Researcher: What is the target, and where does the binder sit?

Modeller: It is a stress-response A/B barrel domain-containing protein from Morchella. The site is mainly two helical stretches, with neighbouring strands and loops. Structures and changes in binding are all computed here, and none is measured.

Researcher: The target sequence is: MTITHIVMLKYPEGTSEATIKQTLDDAIALKSTCLHPKTGKPYMLSVKAGRDNSPEGIQNGFTHLFVMEFENAEDRDYYVAKDPVHQVYVKMLGALPIGAVMVMDFEGGCY

The starting design, a 94-residue minibinder, is: GAVDESSSRASIQRVEVVFEFDGETVRRVVDMRVAEFPVSALSSGRLEHRGRTYTVVVRRLRAPEDESRPYDATLWLVEDGEIYELPAIARRVN

The two are predicted to dock like this:
């Protein structure tokens, strides 16, 4: 069963559209640039990113998100803890004045 | 709208990187994975220096009109969780 990894971002008002686009494009590029240490090949199954457009109005100020899928928990654990390209991405994200970050993961069917 | 992996493409490009590290100028040609869709400045490869292997990550500071000419970039070297952030000059080579 795949693991879904969800990252929500709260960009403050006045954050440039170009900066936001760059950070989301870089997140999408992680699918191509993060390589498994044993195979040397990409291991992220999918990534999607975008601006919130929920009409319900209960997103609590979060503005954007990206969603990634991994084949299993081992690959997700490597991505979050060890993957060096991910580490650089996190460092780049940490240099931005992002108001909040929320991360949630799940395996489908597990309640 | 959202962008998913079905729109993401990558290539392997040979990139010469030049940067200062450990008190010396390092010049290396690296096989870089470069995402082509969406267009992104972020790329990755492997680099050896003084017997150590690093993951190298490169972000160009602006899109060059001609990648075969040198362009300014930020370069990160990563080994075992240690990240070194360095200014660099890069260019695509054949």
């Amino acid at each position: 069963m795949t693991i879904t990894h969800i990252v929500m971002l709260k960009y403050p008002e006045g954050t440039s559209e170009a900066t936001i686009k760059q950070t989301l494009d870089d997140a999408i590029a992680l699918k191509s640039t993060c390589l498994h240490p044993k195979t040397g090949k990409p291991y992220m199954l999918s990534v999607k990113a975008g601006r919130d457009n929920s009409p319900e109005g209960i997103q609590n100020g979060f503005t954007h998100l990206f969603v990634m899928e991994f084949e299993n928990a081992e690959d997700r654990d490597y991505y979050v803890a060890k993957d060096p390209v991910h580490q650089v991405y996190v460092k780049m994200l940490g240099a931005l004045p992002i108001g909040a970050v929320m991360v949630m993961d799940f395996e489908g069917g597990c309640y | 709208g959202a962008v998913d992996e079905s729109s993401s493409r990558a290539s392997i490009q040979r990139v010469e990187v030049v940067f200062e590290f450990d008190g010396e100028t390092v010049r290396r040609v690296v096989d870089m994975r470069v995402a082509e869709f969406p267009v992104s400045a972020l790329s990755s490869g492997r680099l050896e220096h003084r017997g150590r292997t690093y993951t190298v990550v490169v972000r160009r500071l602006r899109a060059p009109e001609d990648e075969s000419r040198p362009y300014d970039a930020t370069l990160w070297l990563v080994e075992d969780g240690e990240i070194y952030e360095l200014p660099a000059i890069a260019r695509r080579v054949n």

What does p.Trp76Ile do, in the binder's fifth strand?

Modeller: Predicted affinity decreases sharply. Tryptophan spans target Val88 and Met92, whereas isoleucine reaches only Val88, and binder Arg59 and Ile83 also lose contacts. This hydrophobic patch seems to need the large ring.

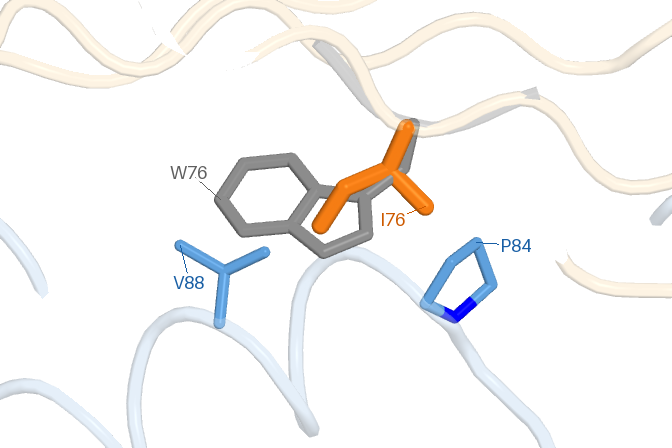
The p.Trp76Ile mutation near target Pro84 and Val88, with the old side chain gray, the new one orange and target residues blue. Throughout, dashed lines are the polar contacts of just the one model drawn; the description keeps to bonds found in a majority of the models.

Researcher: What about p.Leu42Phe, p.Val78Leu and p.Glu85Phe together?

Modeller: This is a far poorer predicted binder. In the parent sequence, Leu42 touches target Asp26 and Met92, Val78 meets target Pro84, and Glu85 grazes target Lys91. The mutant cannot be placed reliably, so crowding by the larger side chains is only a guess.

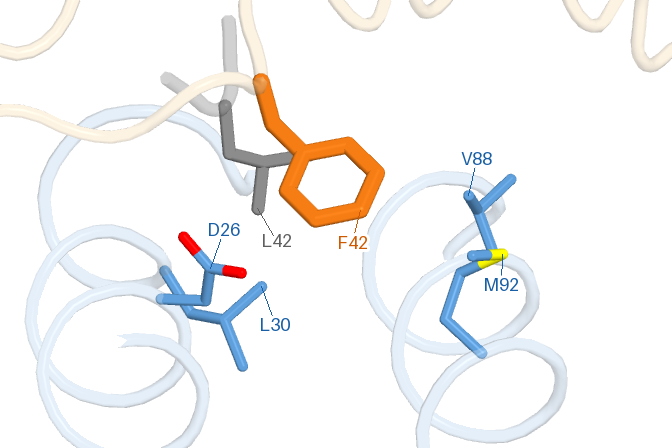
The p.Leu42Phe mutation with target Asp26, Leu30, Val88 and Met92.

Researcher: And p.Arg33His with p.Val39Leu and p.Arg46Lys?

Modeller: Predicted affinity increases, and this becomes the parent sequence. In the second strand, histidine keeps arginine's contact with target Leu35 but loses Pro42. Binder residue 39 still skims target Asp25, and residue 46 stays unengaged. The contacts don't explain the gain, and no single mutation can be credited.

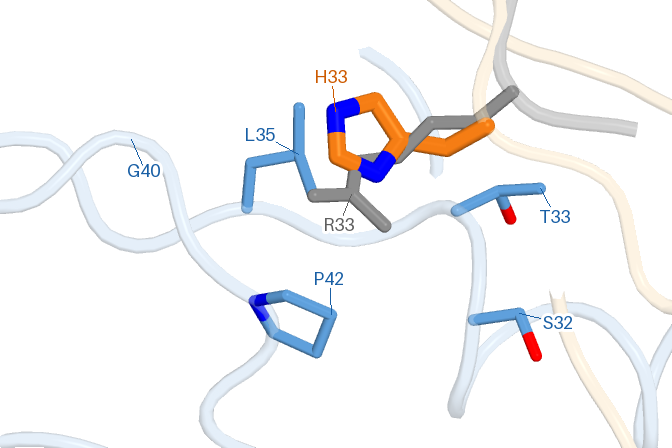
The p.Arg33His mutation with target Thr33, Leu35 and Pro42.

Researcher: What happens with p.Ser8Leu, in the binder's N-terminal loop?

Modeller: It gives a better predicted binder and is carried forward. Serine has no lasting contact in the parent sequence, while leucine lies against target Ile28. Binder Phe37 also settles onto target Asp25 and Ile28, and binder His33 reaches target Pro42, though Pro38, Ser40 and Leu42 of the binder lose contacts. Covering hydrophobic Ile28 plausibly drives the gain.

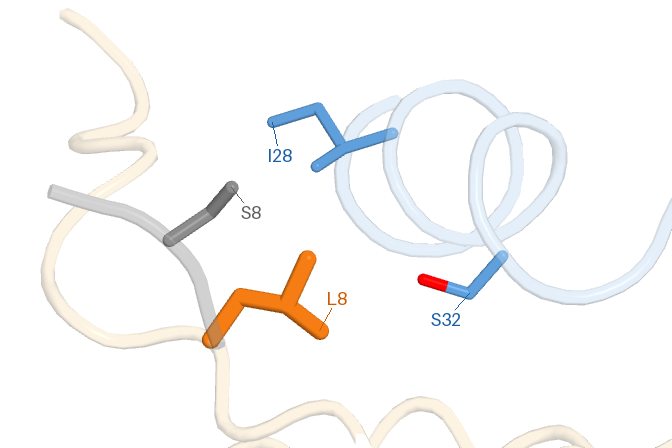
The p.Ser8Leu mutation with target Ile28 and Ser32.

Researcher: How does p.Ser43Asp fare, in the third strand?

Modeller: Predicted affinity decreases steeply. Either side chain only brushes target Thr33, but binder Phe37 leaves target Asp25 and Ile28, and binder His33 leaves target Pro42. The added charge may unsettle the fit.

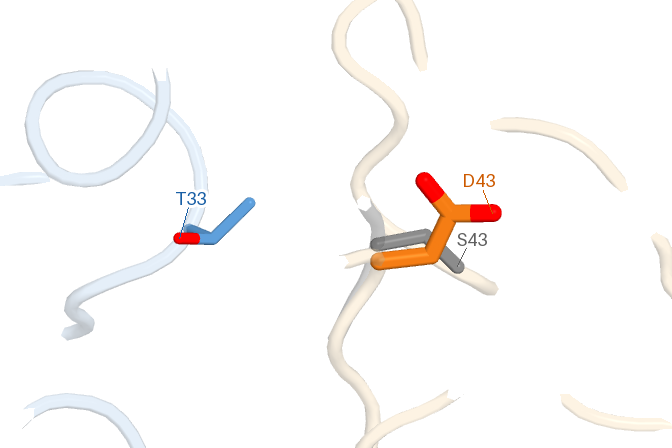
The p.Ser43Asp mutation beside target Thr33.

Researcher: Suppose p.Val3Leu, p.Arg59Leu and p.Val78Ile are combined?

Modeller: The mutant is a much poorer predicted binder. Binder residue 3 leaves target Ile28, and leucine at 59 cannot form arginine's salt bridge to target Asp26. Isoleucine at 78 adds target Val88, which binder Ile83 loses. The missing salt bridge is a suspect, but is not isolated here.

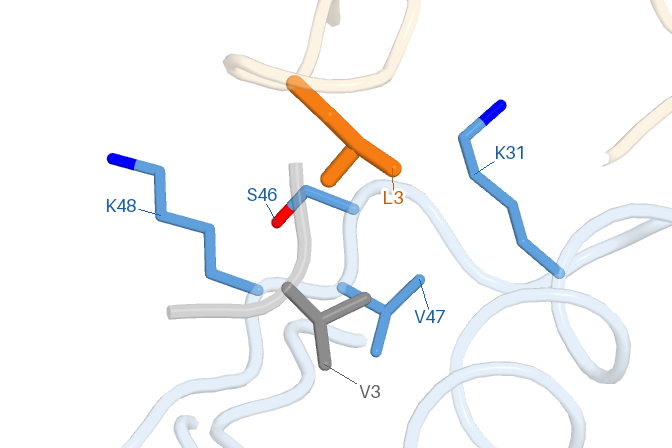
The p.Val3Leu mutation with target Lys31, Ser46, Val47 and Lys48.

Researcher: And p.Arg59Gln alone, in the fourth strand?

Modeller: There is a large decrease in predicted affinity. Arginine pairs with target Asp26 and rests against Met92, while the shorter, neutral glutamine hardly reaches either. Binder Phe37 also loses its contacts. Both charge and length probably matter.

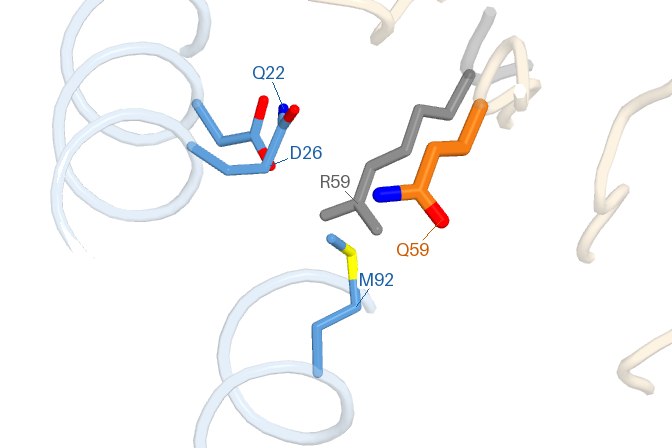
The p.Arg59Gln mutation with target Gln22, Asp26 and Met92.

Researcher: What about p.Phe37Pro, in the second strand?

Modeller: That makes a poorer predicted binder. Phenylalanine covers target Asp25 and Ile28, but proline holds nothing consistently. Binder Ser40 regains a hydrogen bond to target Asp26, apparently too little to replace that cover.

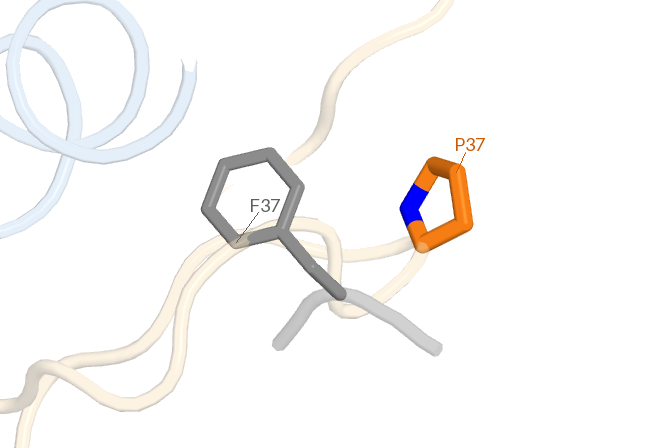
The p.Phe37Pro mutation, with no target residue close enough to draw.

Researcher: Does p.Val3Ile, near the N-terminus, alter anything?

Modeller: Predicted affinity is essentially unchanged, so the parent sequence stays. Isoleucine keeps target Ile28 and adds Leu24 and Ala49, with a backbone hydrogen bond to the latter. More contacts need not mean tighter predicted binding.

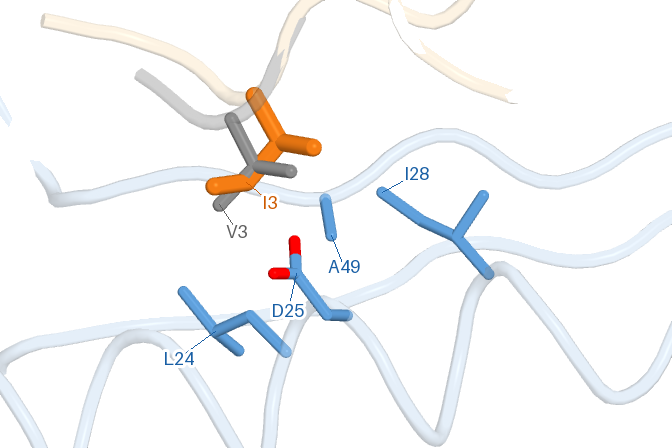
The p.Val3Ile mutation with target Leu24, Ile28 and Ala49.

Researcher: How do p.Leu8Val, p.Ser40Pro and p.Val57Ala do together?

Modeller: Predicted affinity decreases. Valine at 8 still meets target Ile28, and the backbone at binder Pro40 gains a hydrogen bond to target Gln22. Alanine at 57, however, largely gives up valine's hold on target Val85 and Val88, and binder Arg59 leaves target Met92. Thinner hydrophobic packing may be responsible, though the effects cannot be separated.

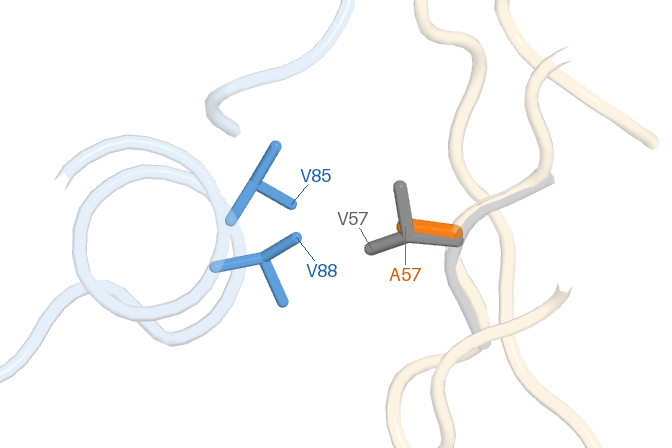
The p.Val57Ala mutation with target Val85 and Val88.

Researcher: And p.Phe37His, p.Arg59Lys and p.Val78Trp?

Modeller: They yield a poorer predicted binder. Lysine keeps the salt bridge to target Asp26 but loses Met92. Tryptophan retains target Pro84 and adds a hydrogen bond to Gln87, while histidine lets go of target Asp25 and Ile28. The losses seem to outweigh the gains.

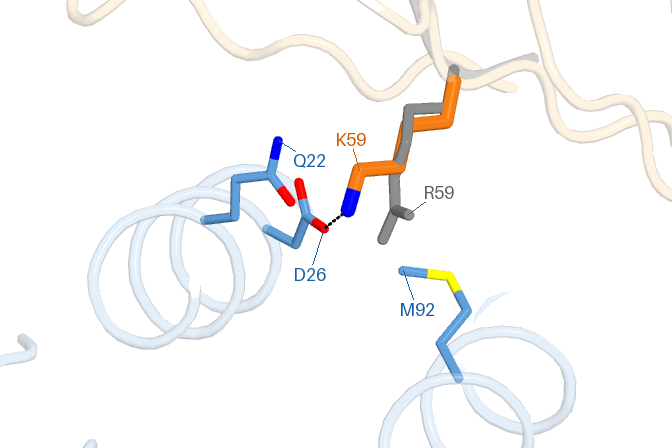
The p.Arg59Lys mutation with target Gln22, Asp26 and Met92.

Researcher: What comes of p.Val78Ile, p.Gly81Ser and p.Glu85Lys?

Modeller: Predicted affinity decreases greatly. Residue 78 still meets target Pro84, but residues 81 and 85 lose their faint contacts with target Gln87 and Lys91. The binder shifts, taking its Val3 and Phe37 off target Ile28. The new lysine might repel Lys91, but the cause is unresolved.

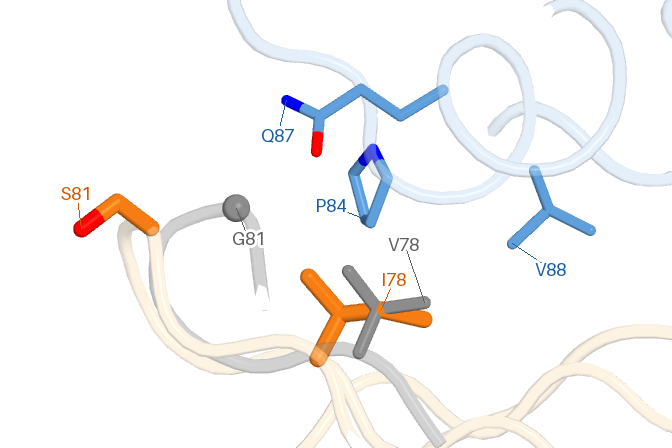
The p.Val78Ile and p.Gly81Ser mutations with target Pro84, Gln87 and Val88.

Researcher: How about p.Phe37Leu?

Modeller: Predicted affinity holds about level, and phenylalanine stays. Leucine preserves the contacts with target Asp25 and Ile28 and adds Ala29. Hydrophobic bulk appears sufficient here, without an aromatic ring.

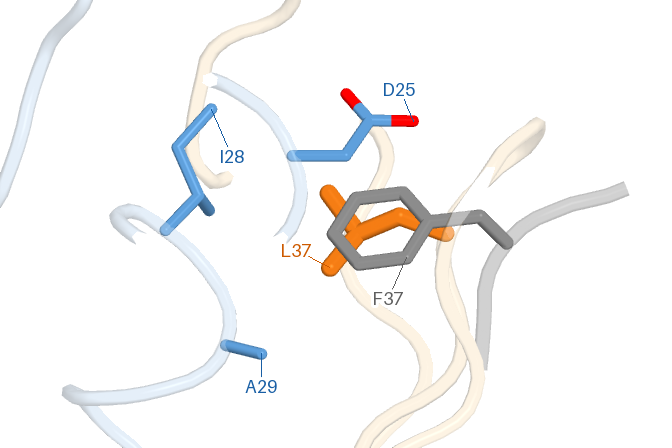
The p.Phe37Leu mutation with target Asp25, Ile28 and Ala29.

Researcher: And p.Leu8Ile?

Modeller: It is neither a better nor a poorer predicted binder, so leucine remains. Both isomers lie against target Ile28, suggesting that the exact branching matters little.

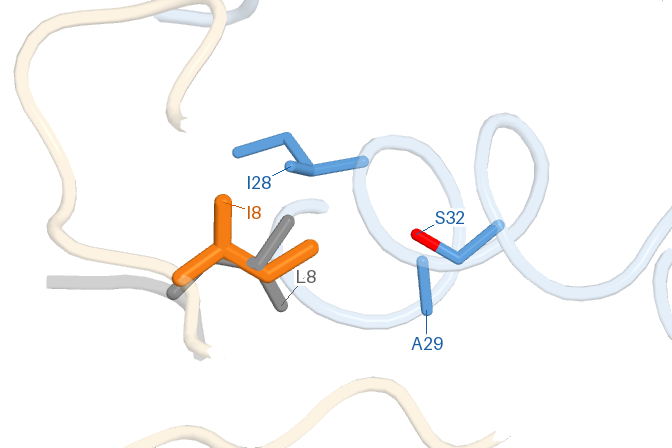
The p.Leu8Ile mutation with target Ile28, Ala29 and Ser32.

Researcher: What do p.Val57Leu, p.Ile83Ala and p.Glu85Asn do?

Modeller: Together they decrease predicted affinity. Leucine at 57 trades target Val85 for Thr33. Alanine at 83 keeps target Lys91 but loses Gln87 and Val88, and asparagine at 85 drifts from Lys91. Reduced cover on this helix could explain it, without singling out one mutation.

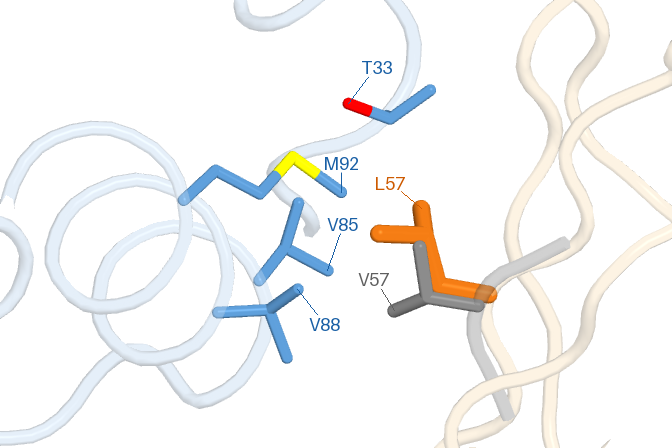
The p.Val57Leu mutation with target Thr33, Val85, Val88 and Met92.

Researcher: What is the effect of p.Phe37Arg?

Modeller: The result is a markedly poorer predicted binder. Despite target Asp25 nearby, arginine finds no stable partner, and phenylalanine's contacts with Asp25 and target Ile28 vanish. This again suggests the position needs a hydrophobic side chain.

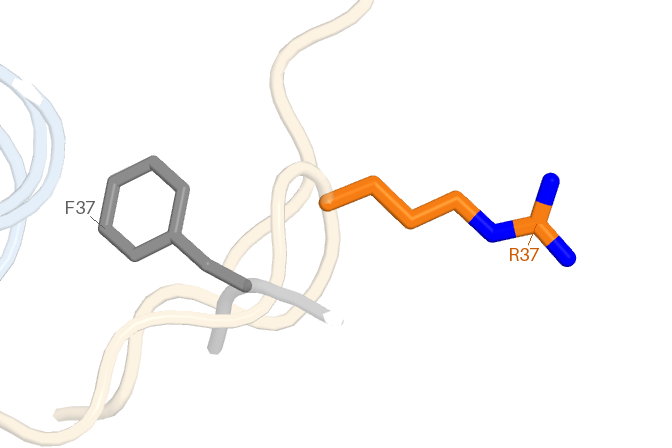
The p.Phe37Arg mutation, with no target residue near enough to show.

Researcher: And p.Thr55Met, in the fourth strand?

Modeller: Predicted affinity decreases. Methionine keeps threonine's contact with target Pro84 and adds Val85, while binder His33 loses target Pro42. The contacts offer no clear reason, though threonine's branched shape generally suits a strand.

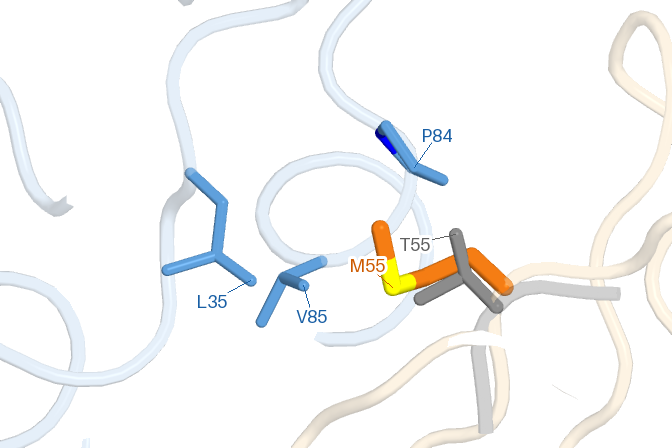
The p.Thr55Met mutation with target Leu35, Pro84 and Val85.

Researcher: What about p.Ile83Met, in the sixth strand?

Modeller: It is a far poorer predicted binder. Isoleucine touches target Gln87, Val88 and Lys91, whereas methionine keeps only Gln87. Binder Phe37 and Leu42 also slip off the other helix. A compact, branched side chain probably seats the binder better than a flexible one.

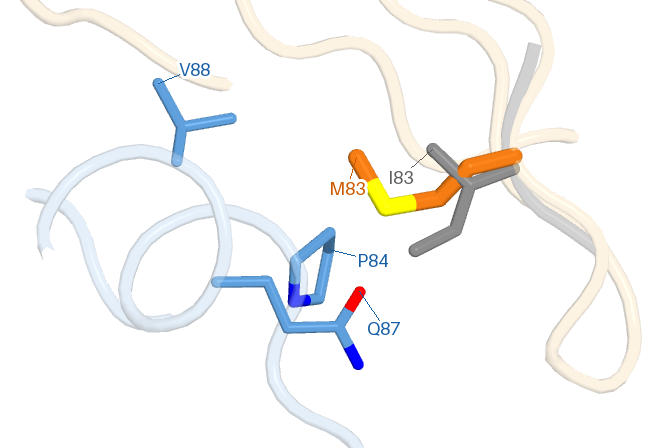
The p.Ile83Met mutation with target Pro84, Gln87 and Val88.

Researcher: Which design is best overall?

Modeller: The one carrying p.Ser8Leu, p.Arg33His, p.Val39Leu and p.Arg46Lys. It is a far better predicted binder than the start, with a confidently modelled interface. Its sequence is: GAVDESSLRASIQRVEVVFEFDGETVRRVVDMHVAEFPLSALSSGKLEHRGRTYTVVVRRLRAPEDESRPYDATLWLVEDGEIYELPAIARRVN

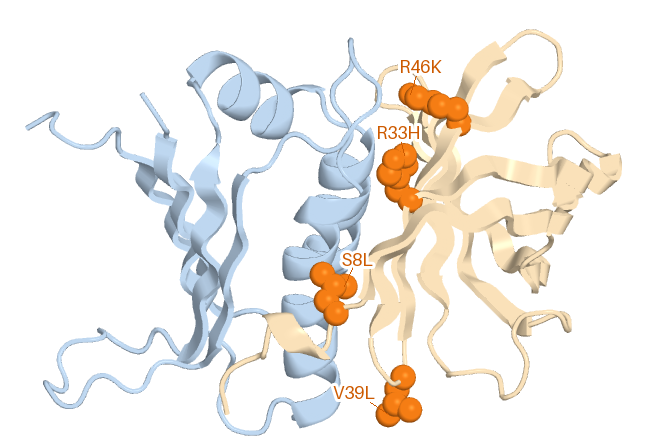
The whole final complex, with the target pale blue, the binder pale orange and side chains that differ from the start as orange spheres.

Researcher: So what does this target want from a binder?

Modeller: The predictions favor hydrophobic cover on both helices. Around target Ile28, that means valine or isoleucine at binder position 3, leucine or isoleucine at 8, and phenylalanine or leucine at 37. Across target Pro84 to Met92, they favor the binder's large Trp76 and branched Ile83, alongside Thr55, Val57 and Val78. Binder Arg59 links the helices, pairing with target Asp26 while touching Met92. Binder Ser44 hydrogen-bonds to the backbone of target Thr33, though no mutant tests it.

The predictions argue against isoleucine at binder position 76, glutamine at 59, proline or arginine at 37, aspartate at 43, and methionine at 55 or 83. Extra contacts are no guarantee of higher predicted affinity, especially when others are lost across the interface.